# Changes to a minibinder against Spore-associated protein A

The target was Spore-associated protein A from Streptomyces.

Target sequence: MANLCGAEYDTITLALRLPTDASRLGTLWVYGGNGAGSSQNTCSVFDNNTGTSKWMKLQLCDNYTNTPCDVDQGTFSQYAGPVWQKPGGCGTVTALMKASSSSSTYLINRVADNVTNCN

Starting minibinder: MKIQAIAENGDTLTADITDDSVEVYENGGTERMSASSVSEAIDKFRDELRRRPLSPDERALVRDFIDMLELYLDLEALERRR

The predicted pose of the binder on its target:
Amino acid sequence: MANLCGAEYDTITLALRLPTDASRLGTLWVYGGNGAGSSQNTCSVFDNNTGTSKWMKLQLCDNYTNTPCDVDQGTFSQYAGPVWQKPGGCGTVTALMKASSSSSTYLINRVADNVTNCN
Amino acid sequence: MKIQAIAENGDTLTADITDDSVEVYENGGTERMSASSVSEAIDKFRDELRRRPLSPDERALVRDFIDMLELYLDLEALERRR
């Protein structure tokens, strides 16, 4: 797990069972690493826990205006990501899952703010 | 490996996890708890939620922290199974 993001990402700062605690189709992981000043470098991985391929999108944005987000999307059997922001403190992660790219229904549609330390 | 829960106000709880210990710090420095395992740390924090008069913000942070520790146990079990 840690090697997907890189060795400097040694701190898990968010871990969510998605879409709900009771119904786990995926797991959203966010890791903090060494950052400049008080803003942590951020990495995320979005596990597929369904046992079959799903369309997935993982998007990580920092909290600065006009900074491009890092995005990984496609049909995955294991996970989406890793995606990074350096620095990424107080960033926002979006995790999406559909049964296939052509589906109109989201199995997972989660946005999480403030996913790593920015103090 | 470390696990860090972050409150909206910037307060943090951080666990520094090794094979035989879990050391928990507040706000990056203040010793908050130690345990011999993640399971023990979870139990100690659950007991705190029951016994201590924590503010709503403190309760939310501790609950988030426990949830992360529980997921960490699940991840370790999967990795060990291979």
């Amino acid at each position: 797990m840690a090697n997907l993001c890189g060795a400097e990402y040694d701190t898990i700062t968010l871990a969510l069972r998605l879409p709900t605690d009771a119904s786990r189709l995926g797991t959203l992981w966010v890791y903090g690493g060494n950052g400049a000043g008080s803003s942590q470098n951020t990495c995320s991985v979005f596990d597929n826990n369904t046992g079959t391929s799903k369309w997935m999108k993982l998007q990580l944005c920092d909290n600065y205006t006009n900074t491009p987000c890092d995005v990984d999307q496609g049909t995955f059997s294991q996970y989406a990501g890793p995606v990074w922001q350096k620095p990424g403190g107080c960033g926002t992660v979006t995790a999406l899952m559909k049964a296939s790219s052509s589906s109109s229904t989201y199995l997972i549609n989660r946005v999480a703010d403030n996913v790593t330390n920015c103090n | 490996m470390k696990i860090q829960a972050i409150a909206e106000n910037g307060d943090t709880l951080t666990a520094d996890i090794t094979d035989d210990s879990v050391e928990v710090y507040e706000n990056g420095g203040t010793e908050r708890m130690s345990a011999s395992s993640v399971s023990e740390a979870i139990d100690k924090f659950r007991d705190e939620l029951r016994r201590r008069p924590l503010s709503p913000d403190e309760r939310a942070l501790v609950r988030d922290f426990i949830d992360m520790l529980e997921l960490y146990l699940d991840l370790e079990a999967l990795e060990r199974r291979r």

All structures and outcomes described here were predicted by a model, and none was measured in an experiment.

## M1F

Binder Met1, which opened the first strand and lay against target Asp10 and Ile12, became phenylalanine. The predicted effect was negative, and the starting design remained the incumbent. The variant could not be placed reliably on the target. A rigid ring may have fitted poorly where flexible methionine could adapt.

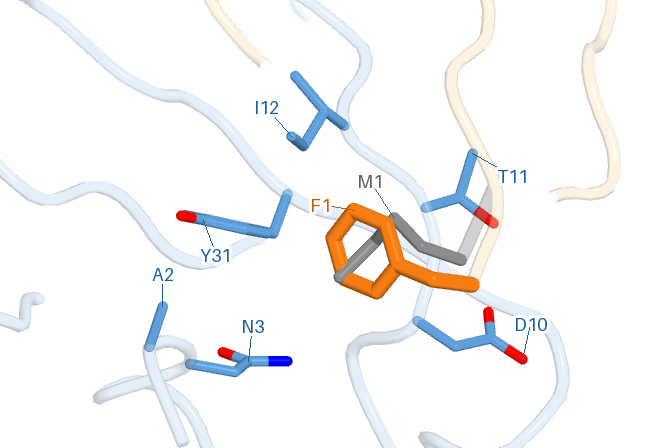
M1F near target Asp10, Ile12 and Tyr31, with the old side chain gray, the new one orange and target residues blue. These views use one predicted model apiece and draw its polar contacts as dashes; the discussion ignores those that don't recur across predictions.

## I3Q

Further along that strand, glutamine replaced binder Ile3, which rested on target Ile12. This variant was expected to be a much weaker binder than the incumbent. No trustworthy complex emerged, plausibly because a polar amide made a poor partner for an aliphatic side chain.

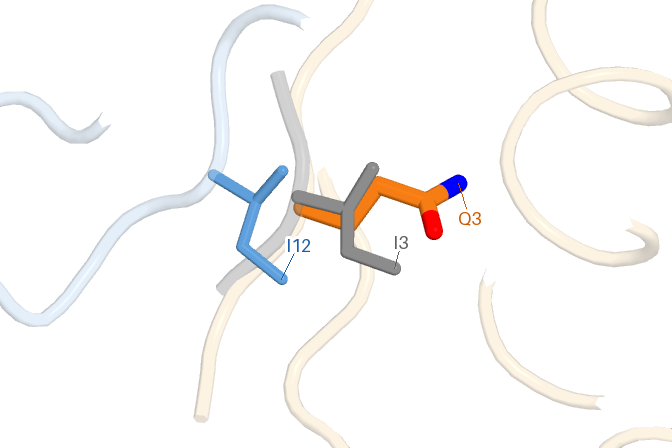
I3Q beside target Ile12.

## K2R+Y72E

Binder Lys2, which shared backbone hydrogen bonds with target Asp10 and Ile12 and touched Thr11, became arginine. Binder Tyr72, which reached target Ile12 from the second helix, became glutamate. Together they had a strongly negative predicted effect. The binding mode was left uncertain. A carboxylate beside a hydrophobic residue seemed the likelier problem, but the changes were not separated.

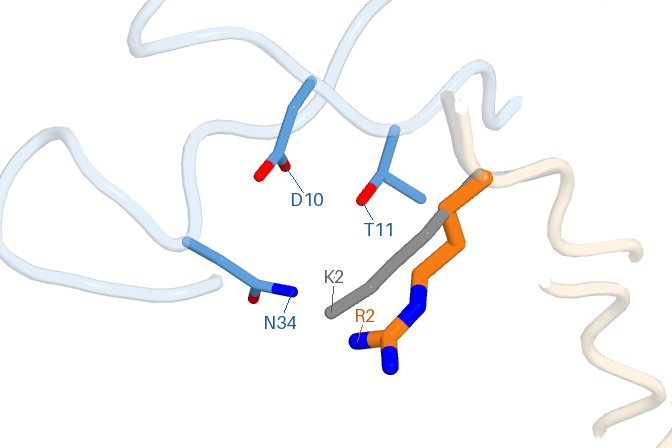
K2R with target Asp10, Thr11 and Asn34.

## I3N

Binder Ile3, the strand's hydrophobic contact with target Ile12, was changed to asparagine. A far weaker binder was expected, and the incumbent stayed. As with glutamine, there was no dependable placement, suggesting that an amide of either length could not stand in for nonpolar packing.

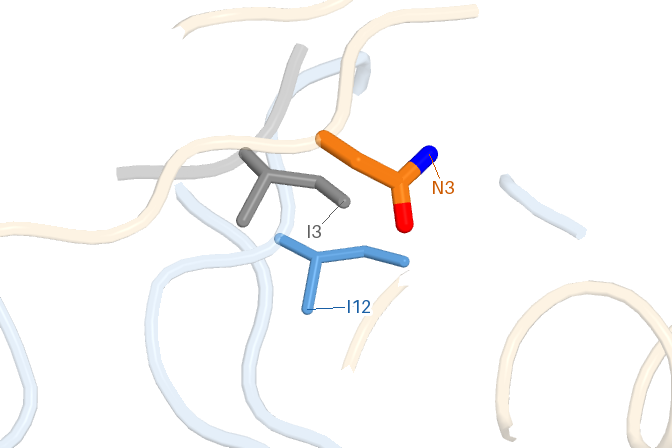
I3N next to target Ile12.

## K2N

Asparagine replaced binder Lys2, whose backbone paired with target Asp10 and Ile12 alongside Thr11. The predicted effect was strongly positive, and this variant became the incumbent. Asn2 made the same backbone hydrogen bonds and still touched target Thr11, so the contacts did not explain the gain.

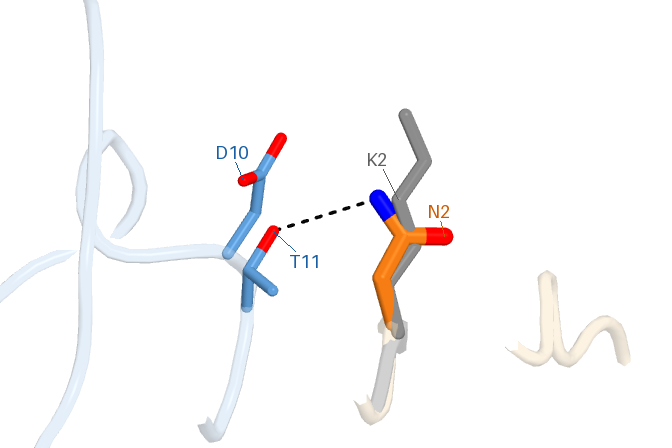
K2N alongside target Asp10 and Thr11.

## I3V+D74E

Binder Ile3, against target Ile12, was shortened to valine, while Asp74, a second-helix residue salt-bridged to target Arg24, was lengthened to glutamate. The predicted effect was about neutral, and neither change was kept. Val3 still met Ile12 and Glu74 still paired with Arg24, probably because each retained the chemistry its partner needed.

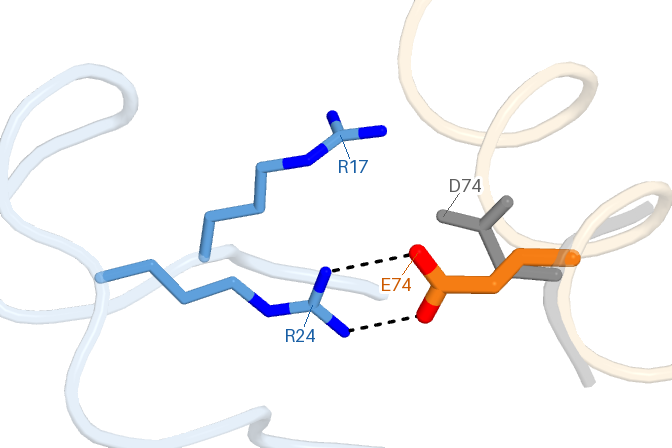
D74E with target Arg17 and Arg24.

## M1L+I6H

In the incumbent, binder Met1 touched target Asn3, Asp10 and Ile12, and binder Ile6, on the same strand, only grazed target Asn117. They became leucine and histidine. The result was expected to be a much weaker binder. Leu1 retained only Ile12, while His6 brushed target Thr13 and Asn117. Reduced packing at position 1 was a possible cause, although the histidine could have contributed.

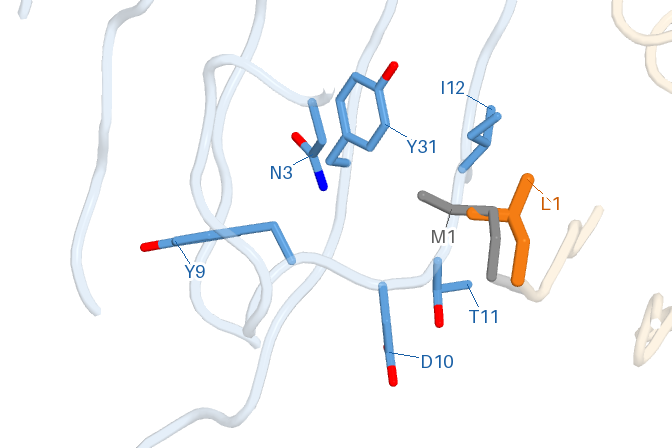
M1L among target Asn3, Asp10, Ile12 and Tyr31.

## N2K+L78R

Binder Asn2, paired with the target strand from Asp10 to Ile12, reverted to lysine. Leu78, in the binder's C-terminal loop and scarcely in contact with the target's Met1, became arginine. The predicted effect was positive, making this the new incumbent.

Lys2 preserved the strand pairing. Arg78 lay against target Asp47, formed a salt bridge with it, and hydrogen-bonded to the backbone of target Asn48 and Gln78. On the binder's second helix, Asp67 gained a salt bridge to target Arg17 and Met68 reached target Ala15, while Leu71 lost target Leu16. Because the reversion left L78R as the only difference from the start, the gain over that design belonged to the arginine. Its long reach and charged, hydrogen-donating tip probably anchored the loop.

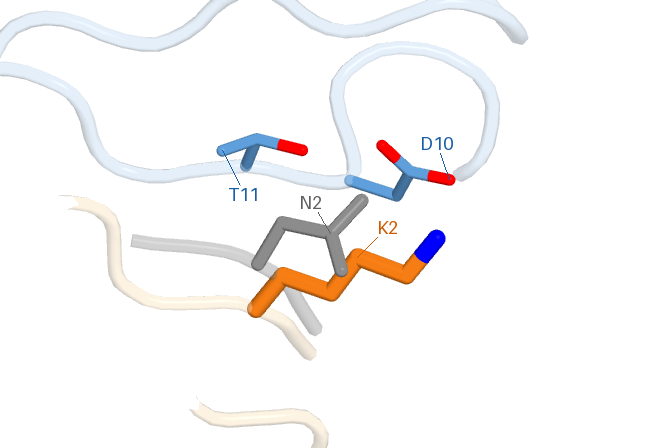
N2K beside target Asp10 and Thr11.

## Q4D+R82G

Aspartate replaced binder Gln4, a strand residue backbone-bonded to target Ile12. Glycine replaced the binder's terminal Arg82, which formed a salt bridge with target Asp72 and lay on Phe76 and Tyr79. The predicted effect was strongly negative.

Asp4 kept the backbone bond and added contact with target Thr11, but Gly82 held nothing steadily. Binder Arg78 lost its hydrogen bonds to the target backbone, binder Arg80 left target Leu4, and binder Asp67 sat near the like-charged target Asp21. This pattern suggested a loosened tail, though neither change was tested alone.

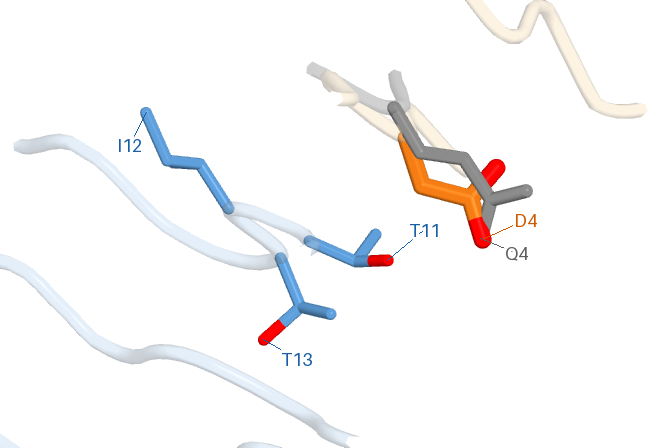
Q4D with target Thr11, Ile12 and Thr13.

## M1S

Binder Met1, now nestled against target Asp10, Ile12 and Tyr31, became serine. The variant was expected to be a far weaker binder. Ser1 merely skimmed Asp10, and the helix lost the links from binder Asp67 to target Arg17 and binder Met68 to target Ala15. Serine was presumably too short and polar to cover methionine's patch.

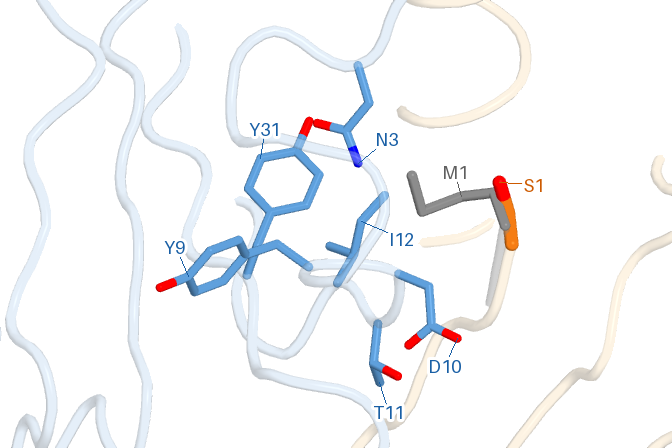
M1S near target Asp10, Ile12 and Tyr31.

## Q4L+R78K

Leucine took the place of binder Gln4, backbone-paired with target Ile12, and lysine that of binder Arg78, which engaged target Asp47, Asn48 and Gln78. Predicted binding was essentially unchanged, so the incumbent was retained. Leu4 kept the backbone bond, but Lys78 lost arginine's contacts and lay near the positively charged target Arg24. The contacts did not account for this tolerance. Lysine's charge may have sufficed, or the leucine may have offset a loss.

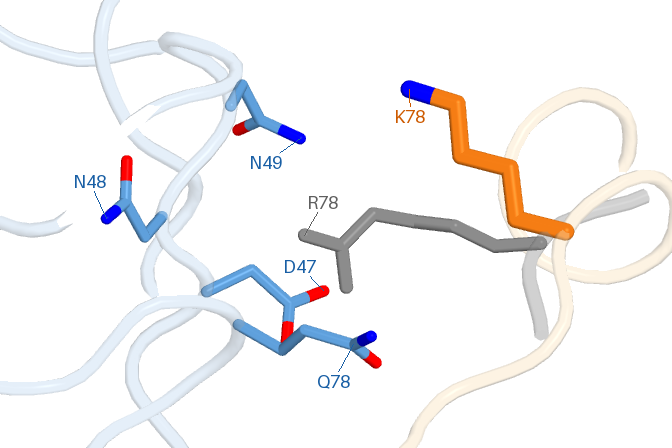
R78K with target Asp47, Asn48, Asn49 and Gln78.

## I3V+R81W

Binder Ile3, on target Ile12, became valine, and binder Arg81, a loop residue with a backbone hydrogen bond to target Gln78, became tryptophan. The pair had a roughly neutral predicted effect and was not carried forward. Val3 held its contact, whereas Trp81 found no lasting partner, implying that the bond at position 81 contributed little.

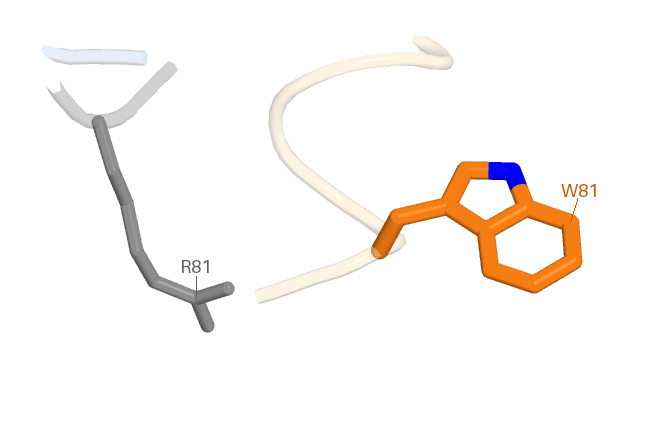
R81W, with the previous binder superimposed on the new pose.

## R80L

In the binder's tail, Arg80 touched target Leu4 and Tyr79 and formed a salt bridge with Asp47. Changing it to leucine had a negative predicted effect. Leu80 made no persistent contact, and binder Arg81 lost its bond to target Gln78. A hydrophobic side chain apparently could not replace arginine's combination of reach and charge.

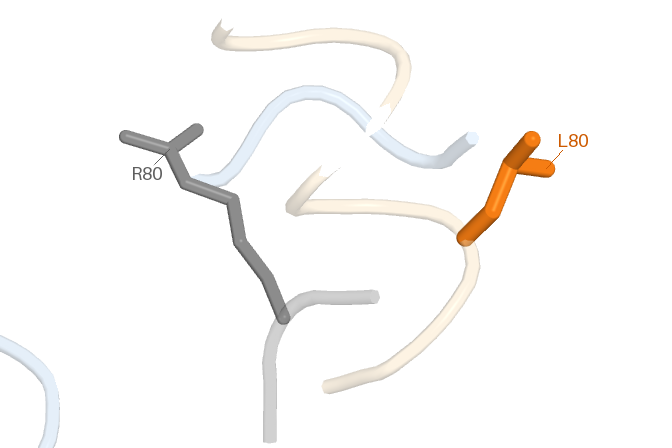
R80L, with the earlier binder overlaid on the new pose.

## R80H

Histidine was next substituted for the same binder Arg80, the partner of target Leu4, Asp47 and Tyr79. This too was expected to be a weaker binder than the incumbent. His80 only brushed Tyr79. Binder Asp67, Met68 and Arg78 also lost their respective contacts with target Arg17, Ala15 and Asn48. Shorter and mostly uncharged, histidine was probably ill suited to pairing with Asp47.

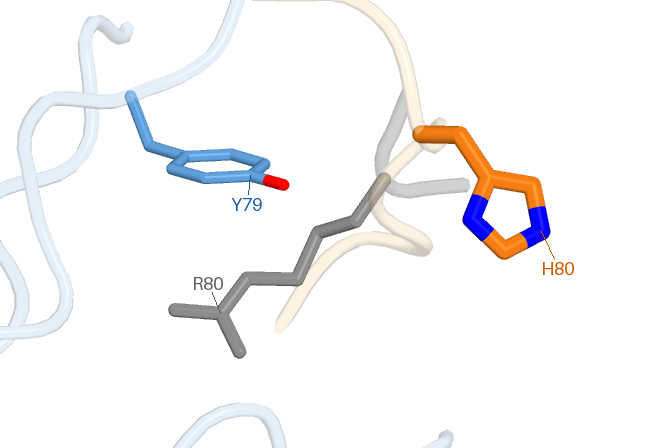
R80H near target Tyr79, with the previous binder superimposed on the new pose.

## Y72F

Binder Tyr72, which leaned on target Ile12 from the helix, became phenylalanine. The predicted effect was close to neutral, and the incumbent kept its tyrosine. Phe72 still met Ile12, although binder Met1 lost target Tyr31. The ring therefore seemed sufficient without the hydroxyl.

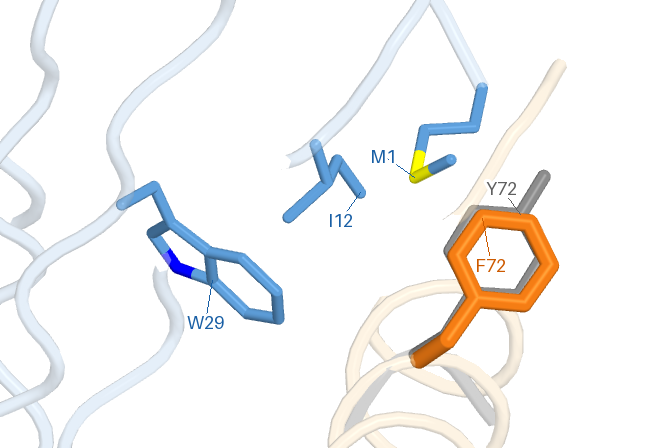
Y72F with target Met1, Ile12 and Trp29.

## R78A

Alanine replaced binder Arg78, which bound target Asp47 and the backbone of target Asn48 and Gln78. A much weaker binder was expected. Ala78 had no stable contact, binder Asp67 lost target Arg17, and binder Arg81 lost target Gln78, while binder Tyr72 picked up the target's Met1. This isolated change supported the idea that the loop needed a long, positive side chain here.

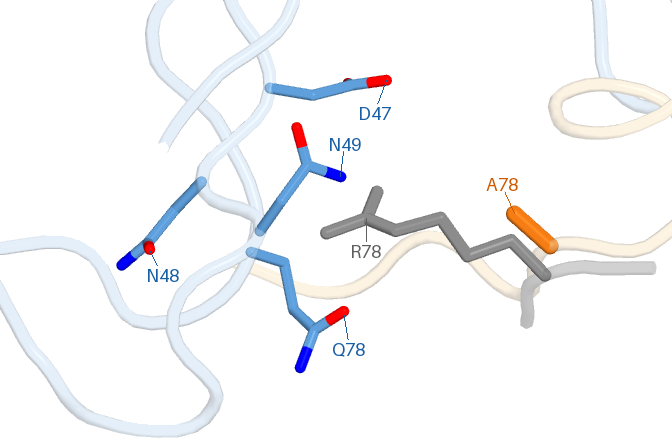
R78A beside target Asp47, Asn48, Asn49 and Gln78.

## L71D+R78L

Binder Leu71, seated on the helix against target Ala15, Arg17, Arg24 and Trp29, became aspartate. Binder Arg78, at target Asp47, Asn48 and Gln78, returned to leucine. The predicted effect was strongly negative.

Asp71 formed salt bridges with Arg17 and Arg24 and still touched Trp29, but no longer Ala15. Leu78 hardly reached Asp47, and binder Arg81 lost its bond to target Gln78. Removing the arginine could have explained much of the decline, so the aspartate's own effect stayed unresolved. Its new salt bridges did not rescue the pair.

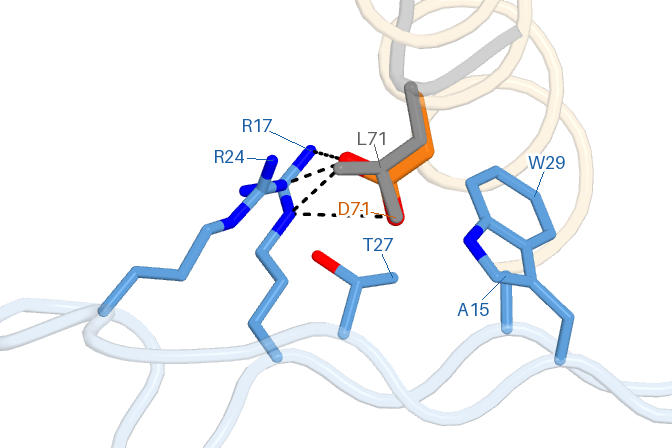
L71D among target Ala15, Arg17, Arg24 and Trp29.

## L71W

Binder Leu71 was changed to tryptophan at its site among target Ala15, Arg17, Arg24 and Trp29. The variant was expected to be a far weaker binder. No reliable arrangement of the complex was found. The indole was likely too bulky for the space between helix and target.

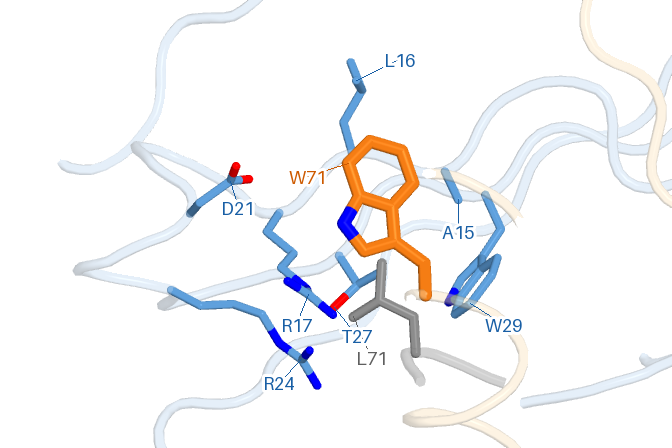
L71W with target Ala15, Arg17, Arg24 and Trp29.

## I3Y

Tyrosine replaced binder Ile3, the strand residue lying on target Ile12. Its predicted effect was strongly negative, and the incumbent stood. The binder's position on the target became uncertain. Taken with the amides and valine, this suggested a site suited to a compact aliphatic side chain.

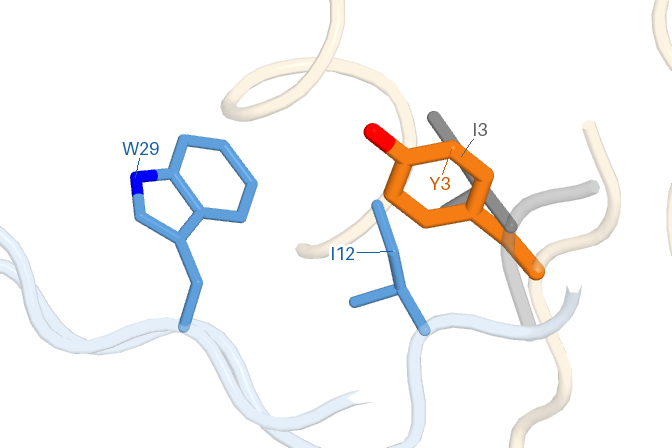
I3Y near target Ile12 and Trp29.

## The final design and what the target favored

The best design overall came from N2K+L78R. It differed from the start only by L78R and was expected to be a much stronger binder, with a confidently predicted interface.

Final sequence: MKIQAIAENGDTLTADITDDSVEVYENGGTERMSASSVSEAIDKFRDELRRRPLSPDERALVRDFIDMLELYLDLEARERRR

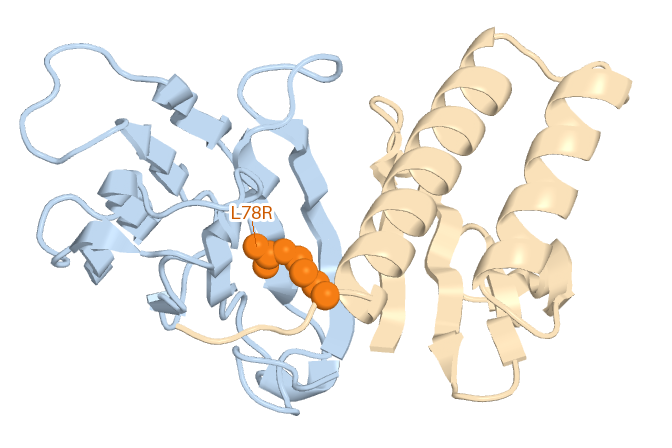
The final complex, with the target pale blue, the binder pale orange and the side chain that differed from the start as orange spheres.

The predictions favored a first strand that paired its backbone with target Asp10 and Ile12 through binder positions 2 and 4. Asparagine outdid lysine at position 2, but was never combined with Arg78. Methionine was preferred at position 1 over phenylalanine or serine. Position 3 called for isoleucine or, judging from paired changes, valine, while amides and tyrosine were best avoided.

On the binder's second helix, Met68, Leu71, Tyr72 and Leu75 covered the surface around target Ile12, Ala15 and Trp29, flanked by binder Asp67 and Asp74 facing target Arg17 and Arg24. The predictions favored leucine over tryptophan at 71, accepted tyrosine or phenylalanine at 72, and appeared to tolerate either acid at 74.

In the tail, they favored long, positive side chains: arginine at 78 and 80 for target Asp47 and, less certainly, at 82 for target Asp72, Phe76 and Tyr79. Position 81 seemed permissive, whereas shorter, uncharged residues at 78 or 80 were expected to weaken binding.